User: A histidine sits midway along the helical face this minibinder covers on a DUF892 family protein from Halobacteria. What surrounds it?

Target: MTIDSTEDLFVDGLKHAYYTEQQLVEALDELEQTASSEELKSGFAEHREETQNHVERIEDVFEQLDADAEAETDPVVDGMIEAHEEFMDKDPSQEAIDRFNIAAGQKSEHYEIAVYGNLIPMADQLGMDDVADTLEETLREEQDELDSLSEMGEEFDYGELSVSE

Starting binder: HRRSERRRRVLRAEFRERKSREQYLADIYDAIARSPGGHSEAERELARAIAEFLEEVIRIIEQALELLA

Here is the predicted structure of the unmutated complex.
Amino acid sequence: MTIDSTEDLFVDGLKHAYYTEQQLVEALDELEQTASSEELKSGFAEHREETQNHVERIEDVFEQLDADAEAETDPVVDGMIEAHEEFMDKDPSQEAIDRFNIAAGQKSEHYEIAVYGNLIPMADQLGMDDVADTLEETLREEQDELDSLSEMGEEFDYGELSVSE
Amino acid sequence: HRRSERRRRVLRAEFRERKSREQYLADIYDAIARSPGGHSEAERELARAIAEFLEEVIRIIEQALELLA
């Protein structure tokens, strides 16, 4: 693959974000099903709906680029999914699962916020103001989700490893 | 054009702040990972993994800041 321009870099990043959002739709269902706290379950289910909207927004961006919507495997999100599977294979207590699921959600949001932080200015550089607006809507929803997860994490007595800033 | 410039200014400030917060958090987990007292080996291994992940996030944020410059 040859990346020679801002547009090539943007499209490549968009393919990774597309894959990431698709995988997170499934992962959020798993986080909801394995959690026991009703607040956590409700939050994961609600964010799954938001994440499905994020997938659709990326498809709309591909359409505006006059490009086929293609996903590109993202090792960061795949690693997060694998980590959750390995954790569950250890037969953790329900309390440990709820704490792990909050942290897993926070981890995905830190990653996505940073990813969209790259995509938005690329869209601006390409003169695609409507695309940048669309991607910023997703960024704001991811920021809100991280805040929500961090508040829930503060309510669990997870010790110093549950740091919210 | 003007909207793009405003967005760039706002996001640059936000991502500078986020980088600082991510670095602060990474430093905390790195200190836990290196600390012999008060933490189990499992806690130190988890802290190490979190710090490494945050360092990757910080690299991505640094790329964003270059684009926003």

Reply: Around the target's His110 lie Lys107, Tyr111 and a nonpolar stretch including Ile113, Ala114 and Pro121. Farther along come the acidic Asp124, Asp133 and Glu136. The binder lays two helices across this surface. Every structure and outcome here is computed, with nothing measured experimentally.

User: What does Phe53→Glu do in the binder's second helix?

Reply: Predicted affinity increases, and the edit is kept. The ring lay against the target's Met80, Lys107, His110 and Tyr111. Glutamate instead touches Phe100 and Ala103 and forms a salt bridge with Lys107, whose positive charge plausibly favors an acid. The pose also shifts, bringing the binder's Arg3 to Asp124 and Asp129.

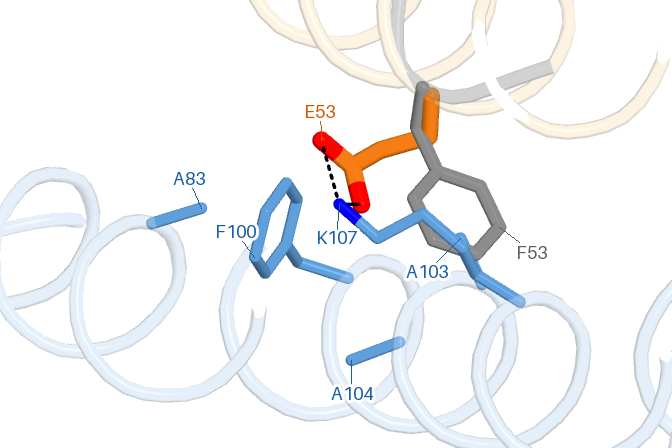
Phe53→Glu near Phe100 and Lys107, with the old side chain superimposed in gray, the new one orange and target residues blue. Throughout, dashed lines are the polar contacts of just the one model drawn; the discussion ignores those that don't recur across predictions.

User: And Ser4→Gln, early in the first helix?

Reply: The modelled interface deteriorates sharply. Serine hydrogen-bonds to the backbone of the target's Pro121. Glutamine bonds to the backbone of Asp124 instead, and the binder's Arg3 loses that aspartate. The longer side chain may crowd this corner.

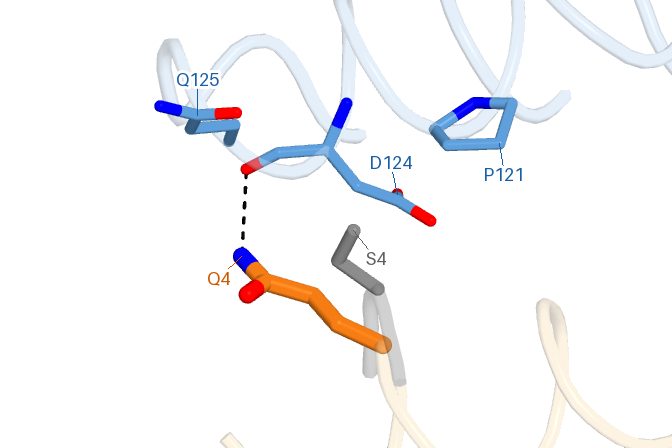
Ser4→Gln beside the target's Pro121, Asp124 and Gln125.

User: What about Glu53→Asp with Leu67→Phe, both in the second helix?

Reply: The pair is predicted to be harmful. The shorter aspartate still pairs with the target's Lys107 but no longer reaches Phe100 or Ala103. Phenylalanine adds Leu9 and Met122 to leucine's contact with Asn118. Lost packing at binder position 53 could matter, though neither edit is isolated.

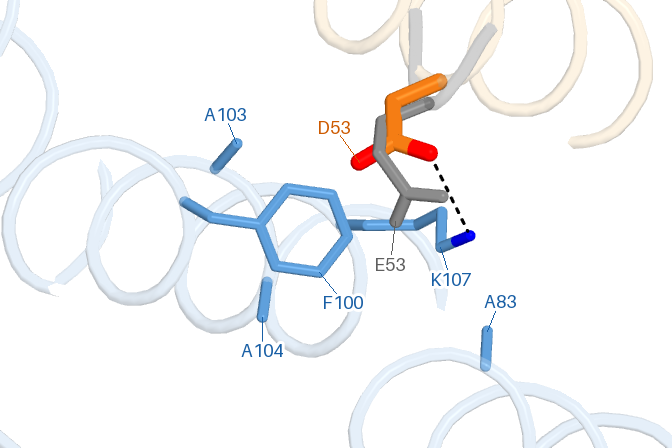
Glu53→Asp with the target's Phe100, Ala103 and Lys107.

User: How does Arg7→Gln with Glu43→Asp fare, one in each helix?

Reply: It comes out far behind in the prediction. Arginine bridges to the target's Asp124, Asp133 and Glu136, whereas neutral glutamine only touches Leu139. Aspartate gives up glutamate's contact with Leu161, and the pose moves. Removing a positive charge from an acidic patch is a likely contributor.

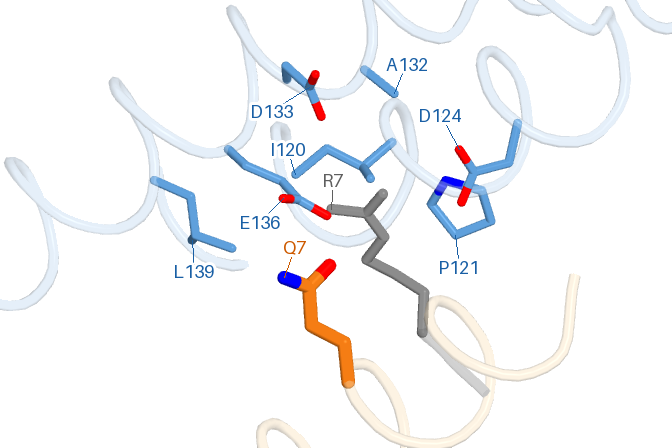
Arg7→Gln among the target's Asp124, Asp133, Glu136 and Leu139.

User: And Glu14→Lys in the first helix with Leu46→Phe in the second?

Reply: Predicted affinity decreases steeply. Glutamate pairs with the target's Arg140 and hydrogen-bonds to Gln143. Lysine does neither, and Arg140 may repel it. Phenylalanine keeps leucine's contacts with Ala96 and Phe156 but trades Arg99 for Glu95 and Glu160. Either edit could drive the accompanying change of pose.

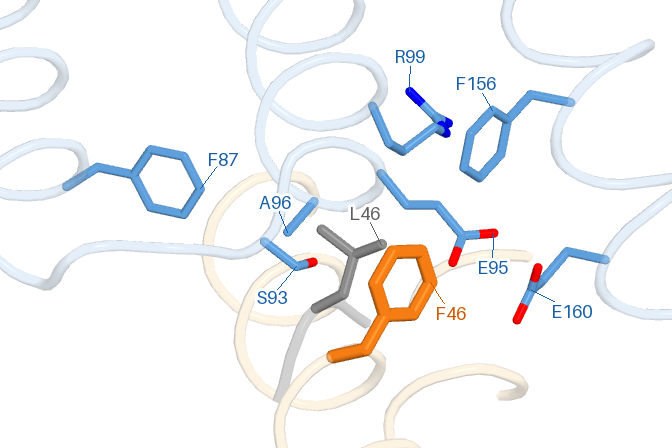
Leu46→Phe near the target's Ala96, Arg99 and Phe156.

User: What happens with Arg3→Pro and Ser4→Gly?

Reply: They are predicted to diminish binding. Arginine's salt bridges to the target's Asp124, Asp129 and Asp133 vanish, as does serine's hydrogen bond. Both replacements merely graze the surface, and neither can complement its negative charge.

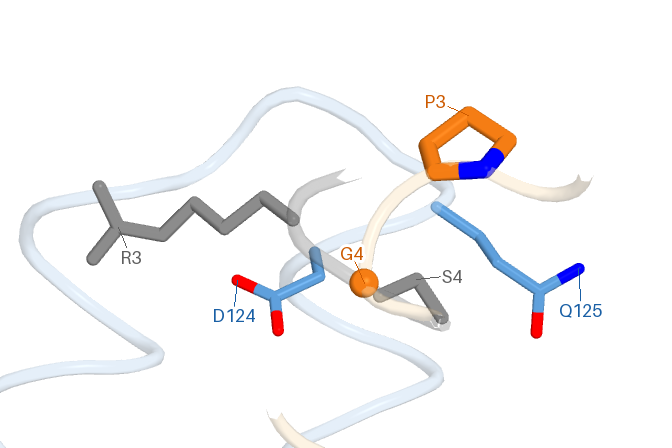
Arg3→Pro and Ser4→Gly, superimposed on the old binder, beside the target's Asp124 and Gln125.

User: Leu11→Ala with Ile50→Ala, one per helix?

Reply: This mutant falls far behind in the prediction, with no reliable placement on the target. Leucine covered the target's Gly117 and Pro121, and isoleucine lay against Arg99. Trimming both to methyl groups probably removes needed packing.

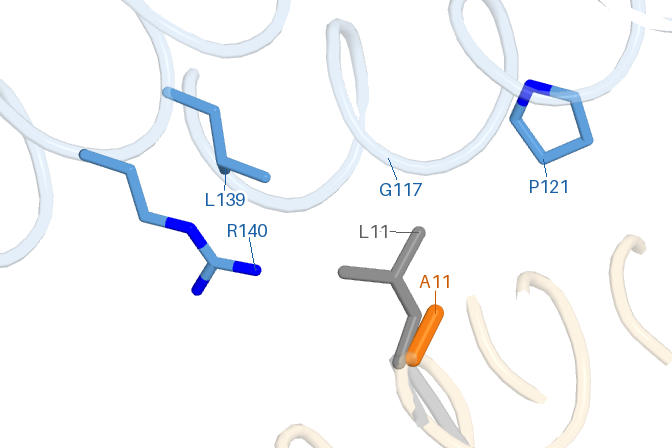
Leu11→Ala, overlaid on the earlier pose, near the target's Gly117 and Pro121.

User: What of Glu56→Ile with Leu68→Asp in the second helix?

Reply: They are predicted to be very harmful, and the binder's position becomes uncertain. Isoleucine cannot reproduce glutamate's salt bridge with the target's Lys107. Leucine only brushed Gly117 and Pro121, but a charge may be unwelcome beside those nonpolar residues.

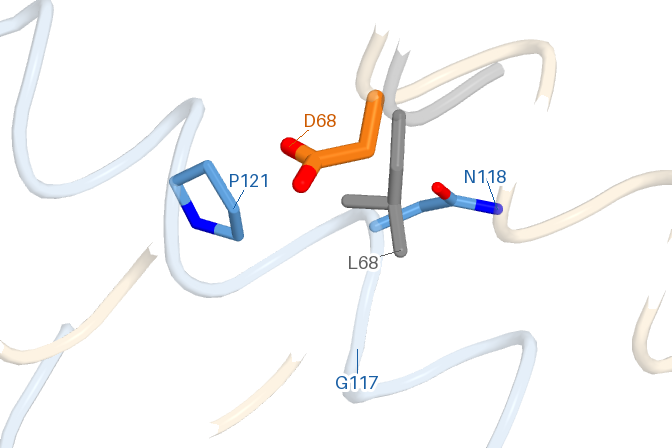
Leu68→Asp near the target's Gly117, Asn118 and Pro121.

User: And Ile50→Met with Val57→Ala, on the same helix?

Reply: The modelled interface deteriorates badly, leaving no trustworthy arrangement. Isoleucine rested on the target's Arg99, and valine on Lys107 and His110. Flexible methionine and small alanine may replace these branched side chains poorly.

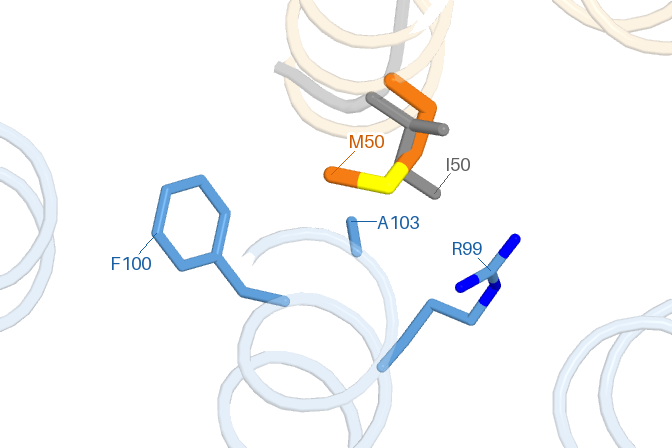
Ile50→Met near the target's Arg99, Phe100 and Ala103.

User: How about Ser4→Gly with Glu56→Asp?

Reply: The pair is predicted to be harmless but no improvement, so it is not kept. Aspartate preserves the salt bridge with the target's Lys107. Glycine loses the bond to Pro121, and the binder's Arg3 loses Asp124, so those contacts seem dispensable here. This also points to Arg3→Pro as the costlier partner earlier.

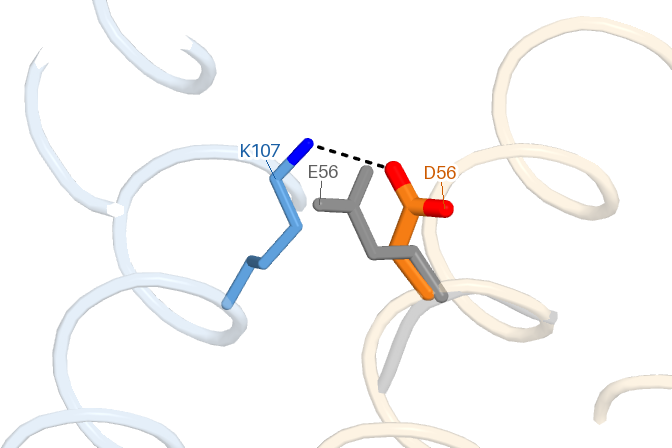
Glu56→Asp beside the target's Lys107.

User: Tyr29→Arg in the first helix with Ile60→Ser in the second?

Reply: Predicted affinity drops greatly, and no dependable complex emerges. Tyrosine hydrogen-bonded to the target's Arg99 and Asp157, while isoleucine leaned on Tyr111. The new arginine might be repelled by Arg99, and serine offers an aromatic ring little nonpolar surface.

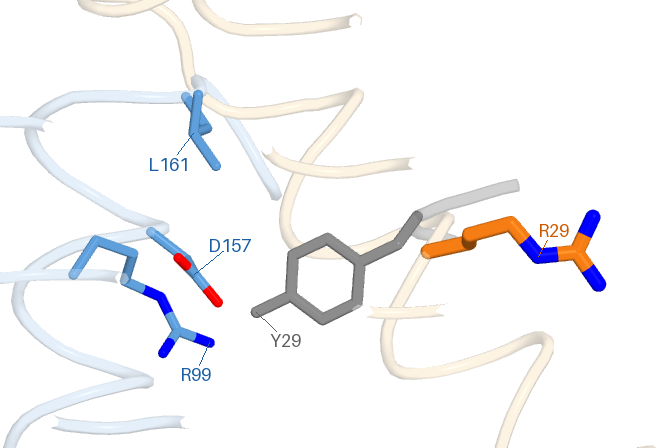
Tyr29→Arg, overlaid on the earlier pose, near the target's Arg99 and Asp157.

User: What about Phe15→Leu with Val57→Thr, again one per helix?

Reply: They are predicted to diminish binding substantially. The pose shifts, and leucine meets the target's His110 rather than phenylalanine's partners, Ile113 and Ala114. Threonine keeps Lys107 but loses valine's contact with His110. A smaller side chain and an added hydroxyl could each disturb this central packing.

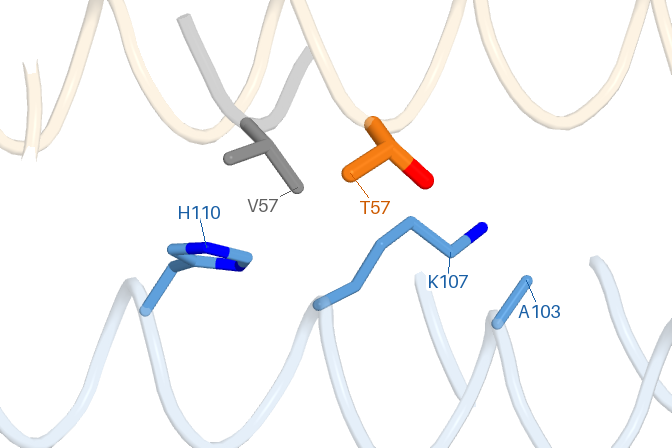
Val57→Thr near the target's Lys107 and His110.

User: And Tyr29→Asn with Glu43→Val?

Reply: This mutant comes out behind in the prediction. Asparagine hydrogen-bonds to the target's Tyr158 instead of Arg99 and Asp157. Valine retains Leu161 and adds Tyr158. The binder's Arg21 gains salt bridges, but these apparently fail to compensate for losing tyrosine's contacts and some second-helix packing.

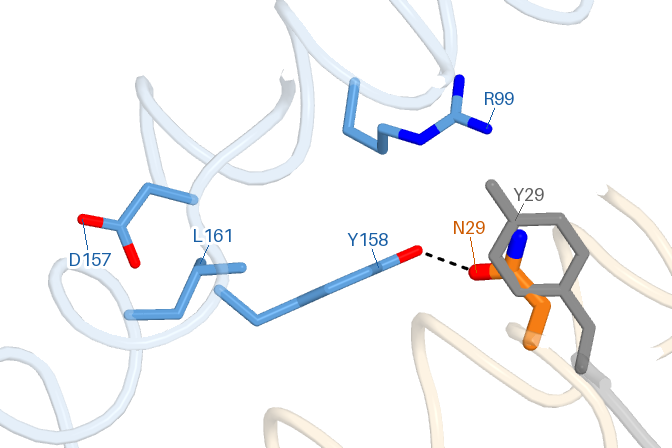
Tyr29→Asn among the target's Arg99, Asp157 and Tyr158.

User: Phe15→Met with Leu68→Phe?

Reply: Predicted affinity decreases markedly. Methionine scarcely reaches the target's Ile113 and loses Ala114, perhaps for want of a broad ring. The new phenylalanine settles against Gly117, which leucine only skimmed, while the binder's Ser4 and Arg8 lose hydrogen bonds.

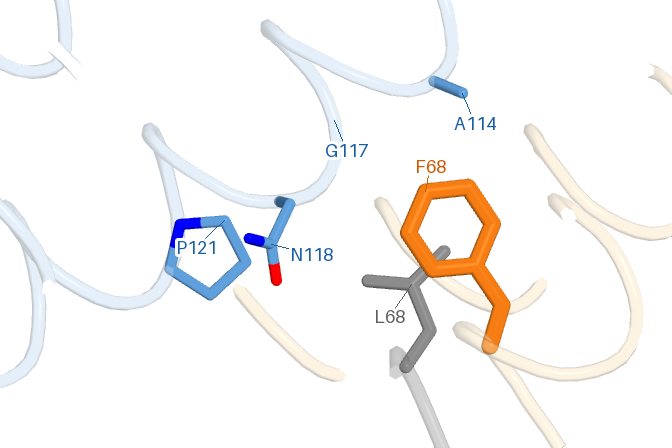
Leu68→Phe near the target's Gly117 and Pro121.

User: What does Phe15→Tyr with Ile60→Leu do?

Reply: The modelled interface deteriorates greatly. Tyrosine hydrogen-bonds to the target's backbone at Ile113 and Gly117 and trades Ala114 for Leu139. Leucine keeps Tyr111 and adds Ala114 and Asn118. These local gains don't explain the result, although the pose shifts and the binder's Arg3 loses contact with Asp124.

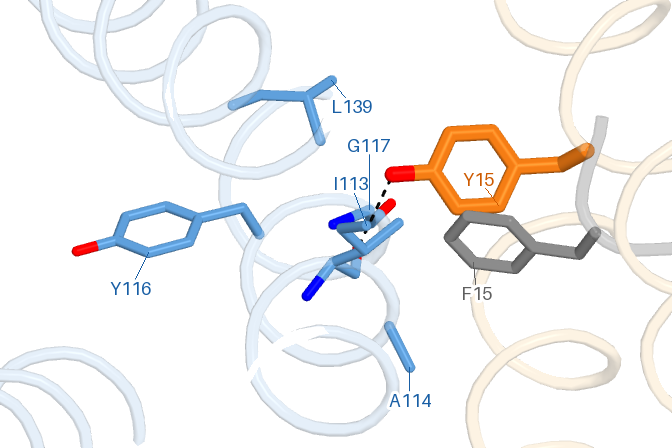
Phe15→Tyr among the target's Ile113, Gly117 and Leu139.

User: And Arg7→Tyr alone?

Reply: It is predicted to be strongly harmful. Tyrosine hydrogen-bonds to the target's Glu136 and touches Leu139, but arginine's salt bridges disappear and the binder shifts. As a lone edit, it gives firmer grounds to infer that this acidic patch wants a positive charge.

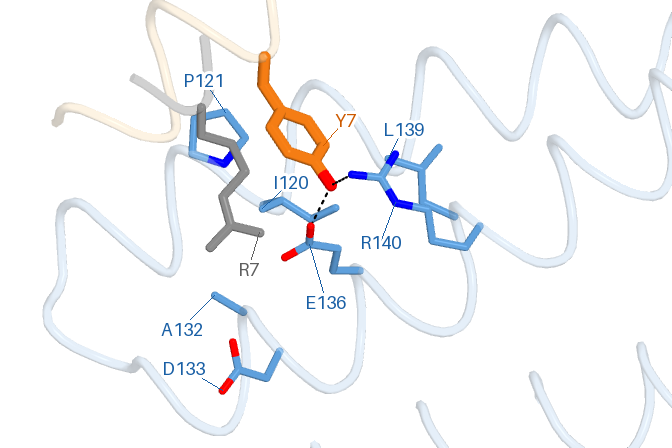
Arg7→Tyr near the target's Asp133, Glu136 and Leu139.

User: Ser4→His with Ala49→Phe in the second helix?

Reply: The prediction puts this far behind, with no convincing binding mode. Serine sat against the backbone of the target's Pro121, and alanine against Phe87 and Phe100. Either spot may lack room for a ring.

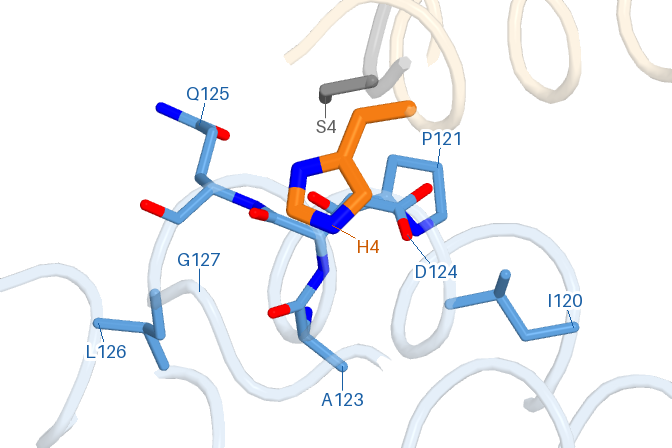
Ser4→His, overlaid on the earlier pose, near the target's Pro121 and Asp124.

User: What about Arg18→Leu with Leu25→Asn, both in the first helix?

Reply: They are predicted to boost binding, and both join Glu53 in the best design so far. Leucine keeps arginine's contacts with the target's His110 and Leu146, while the binder's Arg21 takes over the salt bridge to Asp147. That may divide packing and charge pairing more effectively. Neither leucine nor asparagine at position 25 steadily touches the target, but that edit could still contribute.

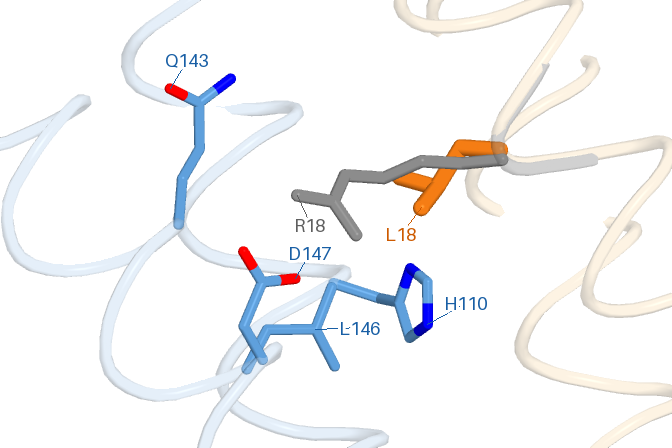
Arg18→Leu among the target's His110, Leu146 and Asp147.

User: And Leu46→Met with Ile60→Thr?

Reply: Predicted affinity falls far below that of the best design so far, and the docking becomes unreliable. Leucine nestled among the target's Ala96, Arg99 and Phe156, and isoleucine met Tyr111. Methionine's different shape or threonine's polarity could loosen the second helix's hold.

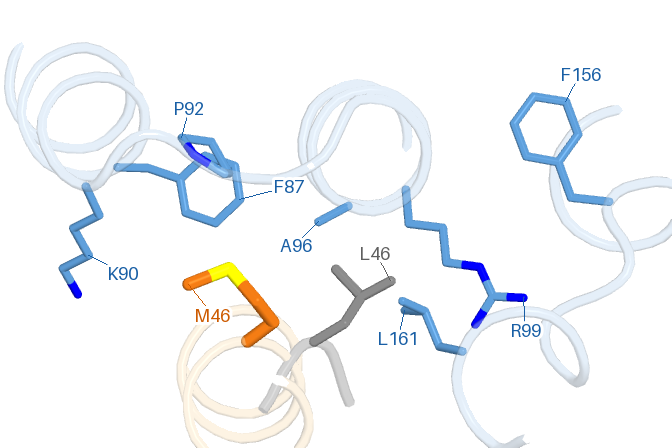
Leu46→Met near the target's Ala96, Arg99 and Phe156.

User: Which design is best overall?

Reply: The one carrying Arg18→Leu, Leu25→Asn and Phe53→Glu. It comes out far ahead of the start in the prediction, with a confidently modelled interface.

Final binder: HRRSERRRRVLRAEFRELKSREQYNADIYDAIARSPGGHSEAERELARAIAEELEEVIRIIEQALELLA

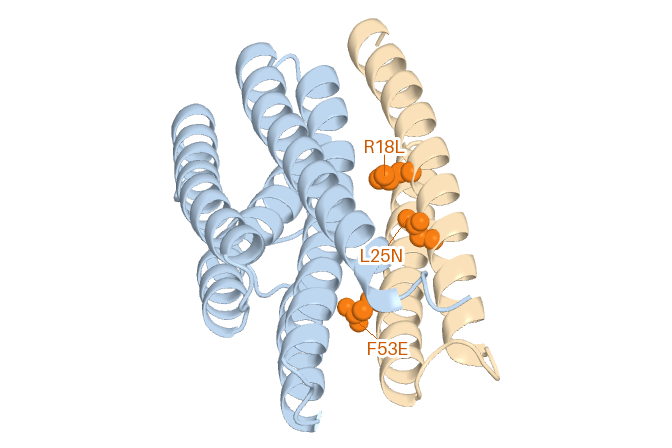
The final complex, with the target pale blue, the binder pale orange and the changed side chains as orange spheres.

User: What does this target want from a binder?

Reply: The predictions favor complementary charges: binder Arg3 and Arg7 at the acidic patch around the target's Asp124, Arg21 opposite Asp147, and acids at binder positions 53 and 56 facing Lys107. Position 53 seems to prefer glutamate's reach, while 56 tolerates aspartate.

They also favor nonpolar packing from the binder's Leu11, Phe15, Leu18, Leu46, Ile50, Val57 and Ile60, hydrogen bonding from its Glu14 and Tyr29, and small residues at 4 and 49. Most of these preferences rest on paired edits, so they are tentative. The changes to avoid are removing the charge at binder position 7, adding bulk at 4, and shrinking the packing residues or making them polar. Even conservative swaps that add contacts can accompany a shifted pose and weaker predicted binding.